# Reading the interface between a minibinder and a Streptomyces sigma-domain protein

Our target is a Streptomyces protein annotated as containing an RNA polymerase sigma factor 70 region 4 type 2 domain, and our sequence may cover just one domain of it. The site is largely helical, with aromatic side chains set among polar and acidic ones. Nothing you will see is measured: every structure and every effect is a prediction.

Here is the target: MDLKTTDDDGEFSADTWAGQSSFTEFYASEVRRIVLFVYKNGATWDDAWDATQNAFAEAFQRWDGIDYPAKYVRRTALRNYRAQRQRSDEDVRRATEAEWCYLPSFDQLKILDEEKEVIDAIAQLPERQREVMAWHYDGFSISEISELLSVDASRVRSNLHLARKKLKEALNDNRDWFMGGDK

And here is the starting binder, 93 residues long: MEEFLKSLKKFQKKIKKFASDKHKKVFSKINSIINIISQLAEKMSPYEILVKMLIIQVLLKTEKKKSKDPKILEILIKFIRKIFKNFYQRYVP

This is the structural model for those sequences.
């Protein structure tokens, strides 16, 4: 639980104007990558953003107990996205009524357009293949993916093989840097 | 930066409009965070501002879980989310 020491609230002592904390450094280093990770799993940009920020919010509340936050936040963001997808089929109509929720797109993230084609191609893979490739693209090993998805390592390798084959066909070039087999 | 700070001011006005006694403590904390951002925005990195806005979201969601009538909190969460997205899009490379 948070401190209730001599100040008004613990927020002042935790929120110096310098703002340095291990959580802020982690957020800065990972927020973009994790939004893209959720997008690669089939989310729209807006859904990927929302799921990711909800995951960081959960991580913030539990920060001291998280040993491997890069894995935790990605797993949590996917869980949030999937829960949102189940519920939001009905809420999509209501969201389209709010003029301002349509305007915030991630067009600004397109500065790195050469990677966008790869990321879009991964998002269009069959669900099992894109899930495995999204984790692999972010540097997780076959054994880690096997544990995360509760799937045998041989099946992870098979799905990566199929994903690479489809990406090779779809992209025609640049496949070497996203294949990342030895990562 | 001036447009972002205007958006936070609008958010504060919405909190004041909805300021019932049952949410007074959480709204006071949120107002304090916004005042810090407004006062120190020029000295803070964009990521420090984003984390403070994430804290606002945590405070609202936690209060929403406690509330029997969460509609006002849902409106505020949607509002801060839009400000959050627009800030990221404009000020984060």
């Amino acid at each position: 639980m948070d401190l209730k020491t001599t100040d008004d609230d613990g927020e002042f002592s935790a929120d110096t104007w310098a703002g340095q904390s291990s959580f802020t450094e982690f957020y800065a280093s990972e927020v973009r990558r994790i939004v893209l990770f959720v997008y690669k799993n089939g989310a729209t940009w807006d859904d990927a953003w929302d799921a990711t920020q909800n995951a960081f919010a959960e991580a913030f509340q539990r920060w001291d107990g998280i040993d491997y936050p890069a894995k935790y936040v990605r797993r949590t963001a996917l869980r949030n996205y999937r829960a949102q997808r189940q519920r939001s089929d009905e809420d999509v109509r209501r969201a389209t009524e709010a003029e301002w929720c349509y305007l915030p797109s991630f067009d600004q993230l397109k500065i790195l357009d050469e990677e966008k084609e790869v990321i879009d191609a991964i998002a269009q893979l069959p669900e099992r293949q894109r899930e495995v490739m999204a984790w692999h693209y972010d540097g997780f090993s076959i054994s880690e993916i096997s544990e995360l998805l509760s799937v045998d390592a041989s099946r992870v390798r098979s799905n990566l093989h199929l994903a690479r084959k489809k990406l090779k066909e779809a992209l025609n070039d640049n496949r070497d840097w996203f294949m990342g087999g030895d990562k | 930066m001036e447009e972002f700070l205007k958006s936070l001011k609008k958010f504060q006005k919405k909190i004041k409009k909805f300021a019932s006694d049952k949410h007074k403590k959480v709204f006071s904390k949120i107002n304090s965070i916004i005042n810090i951002i407004s006062q120190l925005a020029e000295k803070m990195s964009p990521y420090e501002i984003l984390v403070k806005m994430l804290i606002i979201q945590v405070l609202l969601k936690t209060e929403k879980k406690k509330s029997k009538d969460p509609k006002i909190l849902e409106i505020l969460i949607k509002f801060i989310r839009k400000i959050f997205k627009n800030f990221y899009q404009r000020y984060v490379p």

The binder meets the site mainly with two helices. Helix 3 lies along the target's Phe23, Tyr27 and Phe60, while helix 4 faces the target's Asp46 and Trp49. Each design makes one change to the current lead, which at first is this starting binder, and is judged against it.

## The near end of helix 3

We begin with p.Tyr47Asp. What it does to predicted binding is weaken it drastically. The binder's Tyr47 rests against the target's Tyr27 and Ala28, and with aspartate there the binder can no longer be placed with confidence. Presumably a small, charged group cannot replace a broad ring on this nonpolar patch. We keep the tyrosine.

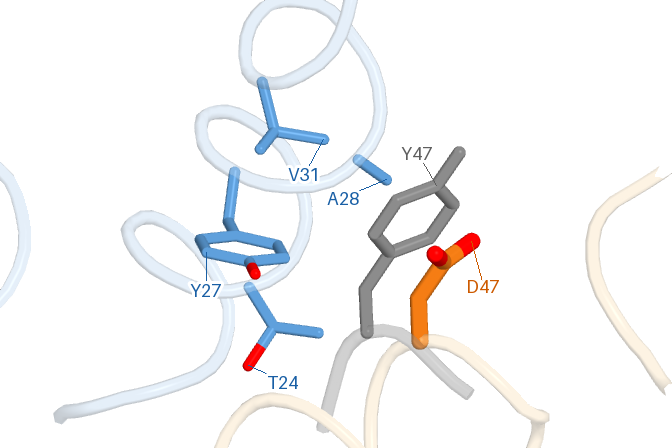
The p.Tyr47Asp change beside target Thr24, Tyr27, Ala28 and Val31, with the old side chain gray, the new one orange and the target's residues blue. In every panel, a dashed line is a polar contact in that particular model; the text counts only contacts that most of the models share.

Carrying p.Glu48Val, the binder is predicted to hold on about as well as the current lead. Glutamate and valine alike only graze the target's Thr24, which may be why trading a charge for a nonpolar branch matters so little. The lead stands.

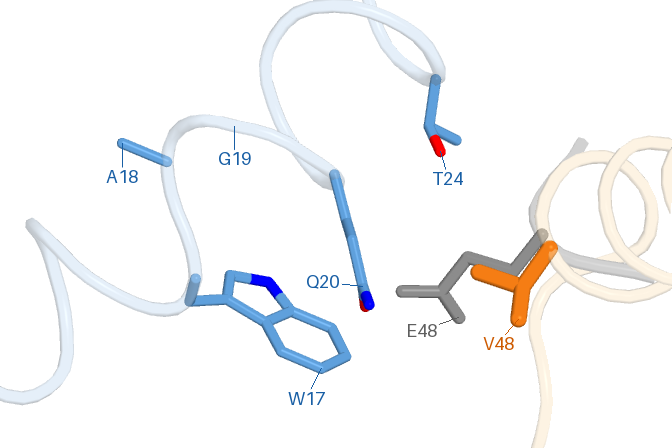
A close view of p.Glu48Val with target Trp17, Gln20 and Thr24.

## Helix 4 and the neighboring helices

According to the model, p.Lys78Asn probably leaves recognition of the target intact. Neither side chain at this binder position makes a lasting contact. The binder's Arg81 does gain a salt bridge to the target's Asp50, but with no net benefit, and the change is not carried forward.

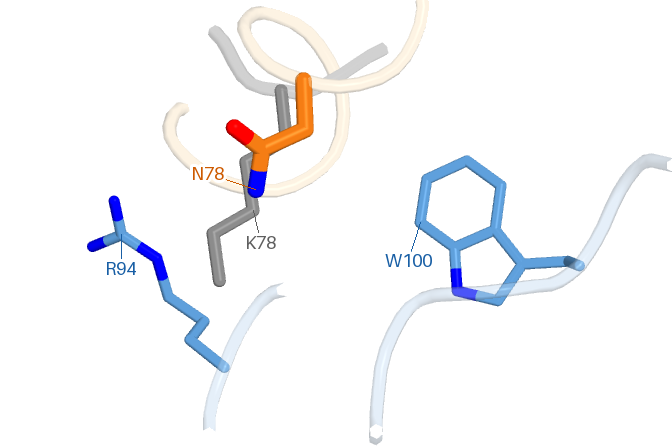
Here is p.Lys78Asn, shown with target Arg94 and Trp100.

Next comes p.Lys85Glu, and predicted affinity falls sharply. The binder's Lys85 pairs with the target's Asp46 and leans on Trp49. Glutamate does neither, lying against the target's Tyr102 and Leu103 as the binder settles into a different position. The likely cause is that an attraction to Asp46 has become a repulsion. Lysine stays.

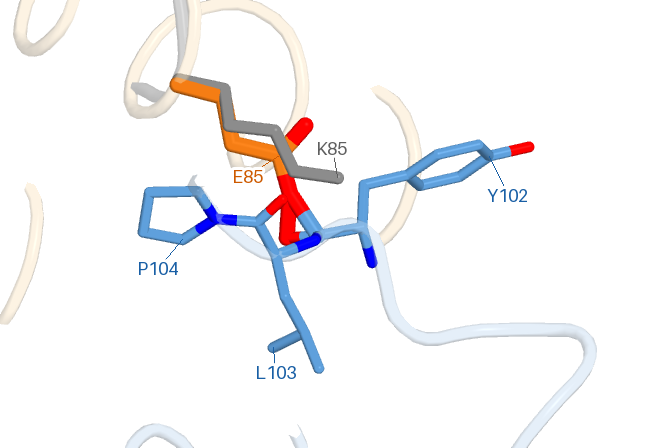
The p.Lys85Glu change near target Tyr102, Leu103 and Pro104, with the old binder laid onto the new pose.

In the model, p.Val51Ile makes a far looser binder than the current lead. Both side chains touch the target's Phe23, Thr24 and Tyr27. Elsewhere, the binder's Lys14 and Lys78 gain salt bridges, while its Tyr88 leaves the target's Phe106. These contacts do not explain so large a loss, though the pocket may lack room for one more carbon. We keep valine.

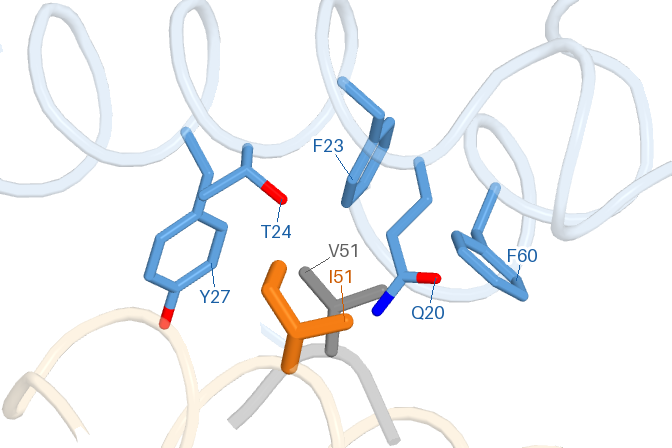
The p.Val51Ile change among target Phe23, Thr24, Tyr27 and Phe60.

After p.Tyr88Asn, binding is expected to be greatly reduced. The binder's Tyr88 spreads its ring across the target's Val31, Trp49 and Phe106. With asparagine, no reliable arrangement of the complex emerges, which suggests that a short amide cannot cover this hydrophobic surface. The change is dropped.

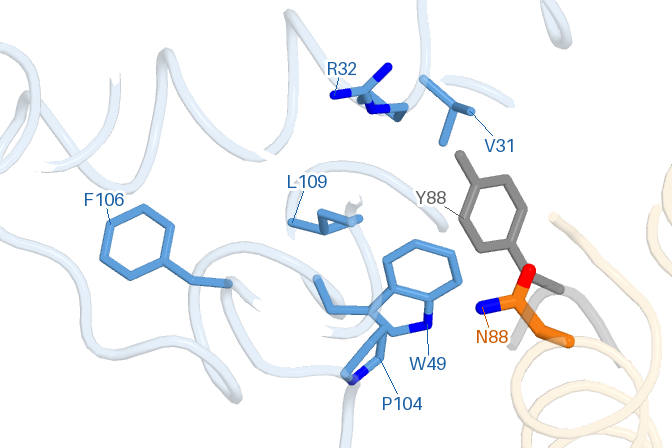
A close view of p.Tyr88Asn with target Val31, Trp49, Phe106 and Leu109.

What p.Asn86Asp does to computed binding is leave it about as it is. The binder's Asn86 just brushes the target's Pro104, and aspartate has no regular partner at all. The binder's Tyr88 loses the target's Phe106 here too, so that loss alone need not be costly. The lead is unchanged.

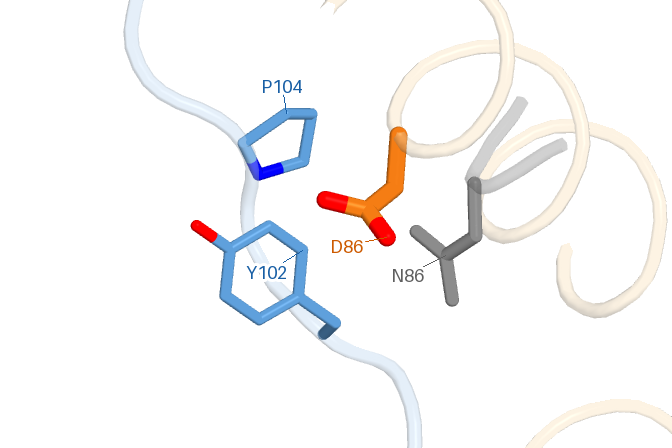
Here is p.Asn86Asp beside target Tyr102 and Pro104.

With p.Ile33Val, we probably have a much weaker binder than the current lead. This position, in the binder's helix 2, has no persistent contact with the target before or after. Yet the binder sits differently, and its Tyr88 parts from the target's Phe106. The contacts give no clear reason; perhaps the missing carbon helps brace the binder's own fold. Isoleucine stays.

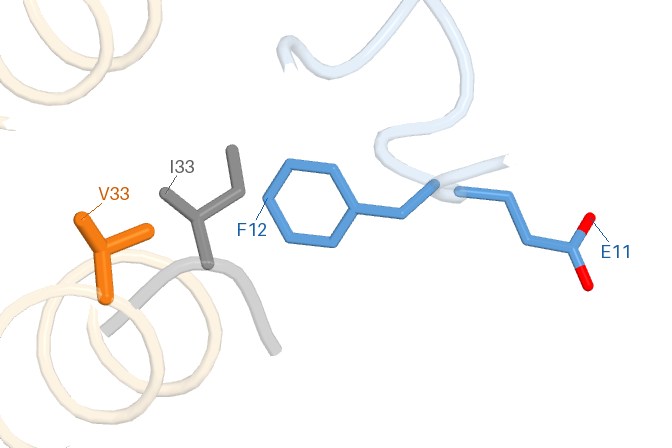
The p.Ile33Val change, shown with target Glu11 and Phe12.

## Around the target's Phe60 and Gln20

According to the model, p.Ile55Glu probably enhances recognition of the target. Glutamate lies against the target's Phe60, as isoleucine does. In addition, the binder's Val51 now reaches Phe60, and its Thr62 forms a hydrogen bond to the target's Gln61. A plausible reading is that glutamate's carbon stem covers the ring while its charged tip stays in water, letting helix 3 seat better. This design becomes the current lead, and we build on Glu55.

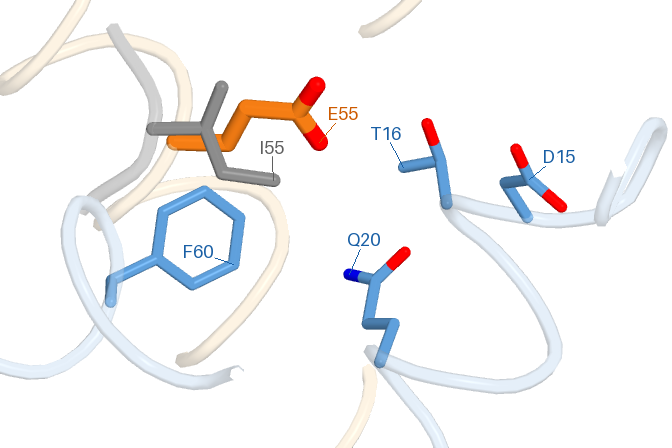
A close view of p.Ile55Glu with target Asp15, Thr16, Gln20 and Phe60.

Next comes p.Lys52Asp, and predicted affinity falls. In the current lead, the binder's Lys52 forms a hydrogen bond to the target's Gln20, whereas aspartate hardly reaches that residue. The shorter side chain probably cannot span the gap, and the reversed charge may also count. We keep lysine.

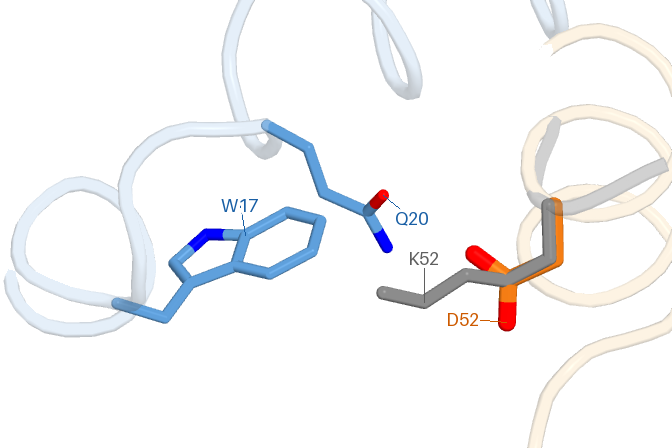
The p.Lys52Asp change beside target Trp17 and Gln20.

In the model, p.Glu55Asp makes a looser binder than the current lead. Aspartate still touches the target's Phe60, and the binder's Phe84 picks up the target's Tyr27, but the hydrogen bond from binder Thr62 to target Gln61 disappears. Negative charge alone, then, does not seem to account for glutamate's advantage; its length appears to matter too. Glu55 stays.

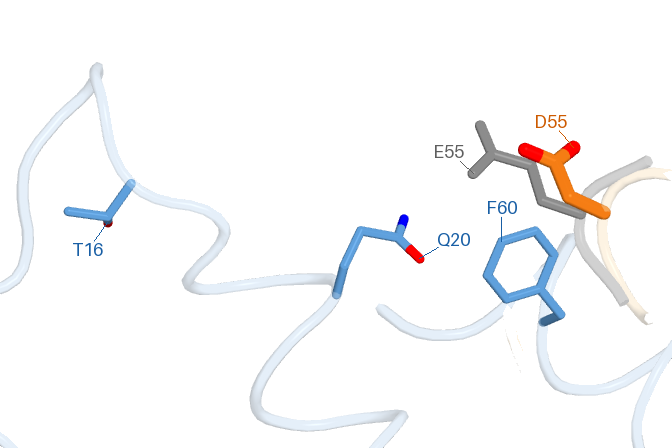
Here is p.Glu55Asp with target Thr16, Gln20 and Phe60.

## Helices 3 and 4 and the C terminus

After p.Lys85Arg, binding is expected to be reduced. Arginine keeps what lysine has in the current lead: the salt bridge to the target's Asp46 and contact with its Trp49 and Phe106. The binder moves, however, and new contacts, including a salt bridge from its Lys78 to the target's Asp50, do not rescue it. Taken with the glutamate result, this suggests a need for both positive charge and lysine's slimmer shape. The lead stands.

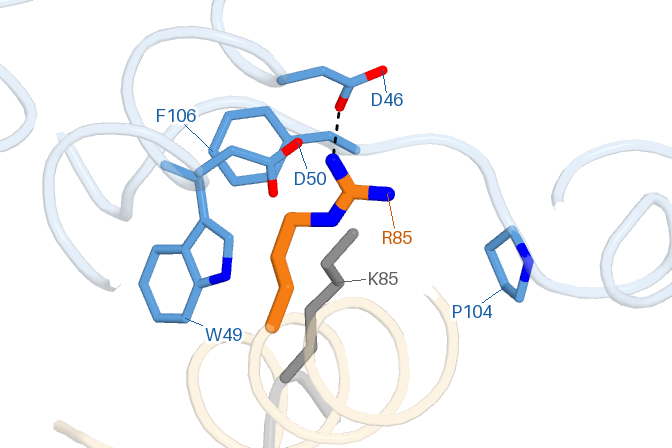
The p.Lys85Arg change among target Asp46, Trp49, Asp50 and Phe106.

What p.Val58Thr does to predicted binding is weaken it. The binder's Val58 touches the target's Ala57 and Gln61, and threonine keeps only Gln61. Elsewhere, binder Gln57 gains a hydrogen bond to target Asn54, while binder Ile75 leaves target Trp100. Threonine is nearly valine's shape, so the likely problem is a hydroxyl where the target's alanine suits a methyl. Valine stays.

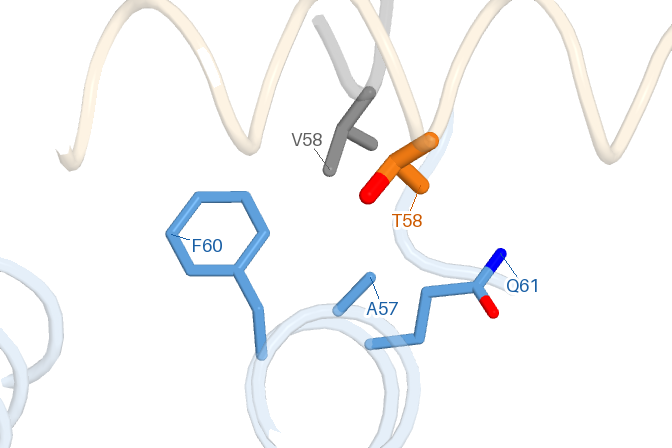
A close view of p.Val58Thr with target Ala57, Phe60 and Gln61.

Carrying p.Tyr88Val, the binder is predicted to be far weaker than the current lead. Tyrosine here reaches the target's Val31, Trp49, Phe106 and Leu109, while valine manages only Trp49 and Pro104. The binder is displaced, and its Lys85 loses the salt bridge to the target's Asp46. With both asparagine and valine faring so poorly, we can infer that the ring's size matters and that a nonpolar side chain is not enough. We keep tyrosine.

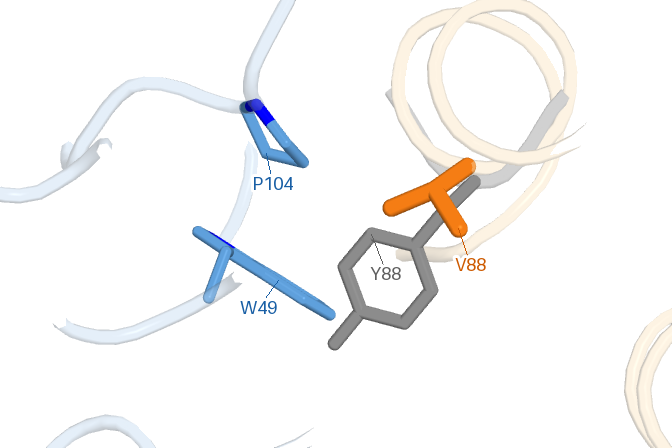
The p.Tyr88Val change beside target Trp49 and Pro104, with the old binder laid onto the new pose.

According to the model, p.Leu54Tyr probably impairs recognition severely. The binder's Leu54 nestles among the target's Phe23, Phe56 and Ala57. Tyrosine keeps those neighbors, adds Tyr27 and Phe60, and forms a hydrogen bond to Gln53. But the binder is repositioned: its Leu50, Ile75 and Lys85 lose the target's Tyr27, Trp100 and Phe106, respectively. The ring seems too bulky, gaining local contacts at the expense of the overall fit. Leucine stays.

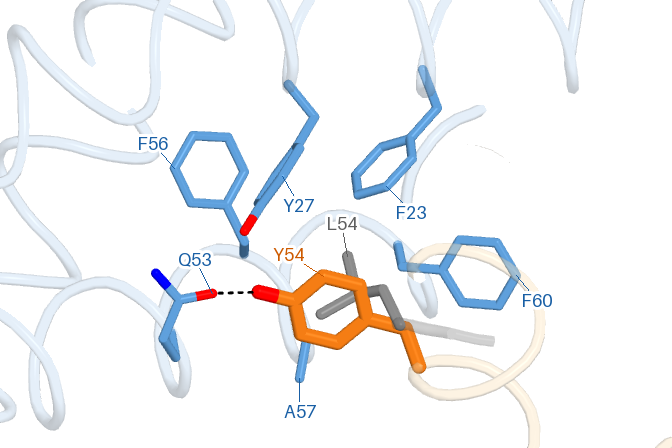
Here is p.Leu54Tyr among target Phe23, Tyr27, Gln53, Phe56 and Phe60.

Next comes p.Pro93Asn, and predicted affinity rises. Proline, at the binder's C terminus, only skims the target's Lys110. Asparagine forms hydrogen bonds to the backbone of the target's Gln108 and Lys110 and rests against Leu109. Unlike proline, it is flexible and can donate hydrogen bonds, which probably suits this stretch of exposed backbone. This design becomes the current lead.

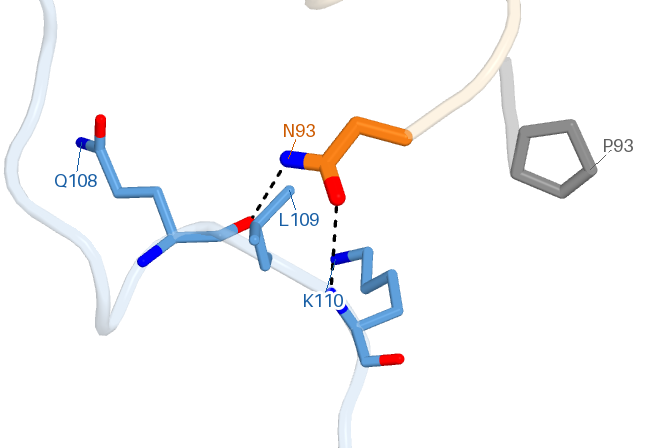
The p.Pro93Asn change with target Gln108, Leu109 and Lys110, the old binder laid onto the new pose.

## The whole interface

The best design overall carries p.Ile55Glu + p.Pro93Asn. It is predicted to bind far better than the starting binder, and its interface is modelled with confidence.

Its sequence is: MEEFLKSLKKFQKKIKKFASDKHKKVFSKINSIINIISQLAEKMSPYEILVKMLEIQVLLKTEKKKSKDPKILEILIKFIRKIFKNFYQRYVN

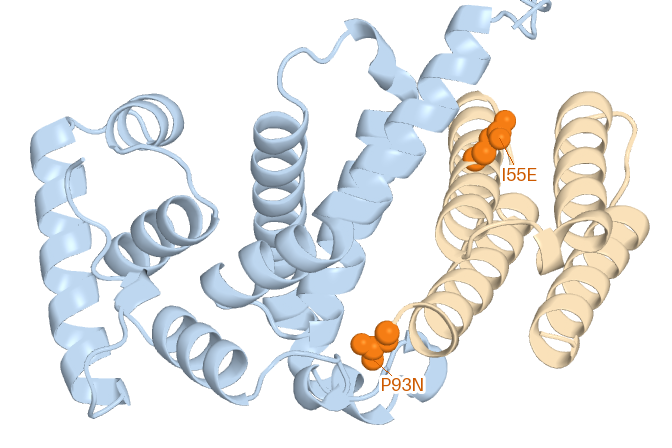
The whole final complex, with the target pale blue, the binder pale orange and the side chains that differ from the start as orange spheres.

So what does this target want? On the binder's helix 3, the predictions favor a closely fitted nonpolar strip: a tyrosine ring at 47 against target Tyr27 and Ala28, a small valine at 51 and leucine at 54 by target Phe23, and valine at 58 by target Ala57. Beside that strip, they favor glutamate over isoleucine or aspartate at 55, next to target Phe60, and lysine over aspartate at 52.

On helix 4, they favor lysine at 85 for target Asp46 and a large aromatic at 88 for target Val31 and Trp49. At the binder's tip, they favor asparagine, which can bond to the backbone around target Leu109. The binder's Leu50, Thr62, Arg81 and Phe84 also contribute contacts, but are never varied. Binder positions 48, 78 and 86 tolerate the one substitution tried at each.

Finally, the predictions argue against extra bulk at binder positions 51 and 54, a hydroxyl at 58, aspartate at 47, a small side chain at 88, and glutamate or even arginine at 85. They also caution against trimming the binder's Ile33, although it has no regular contact with the target.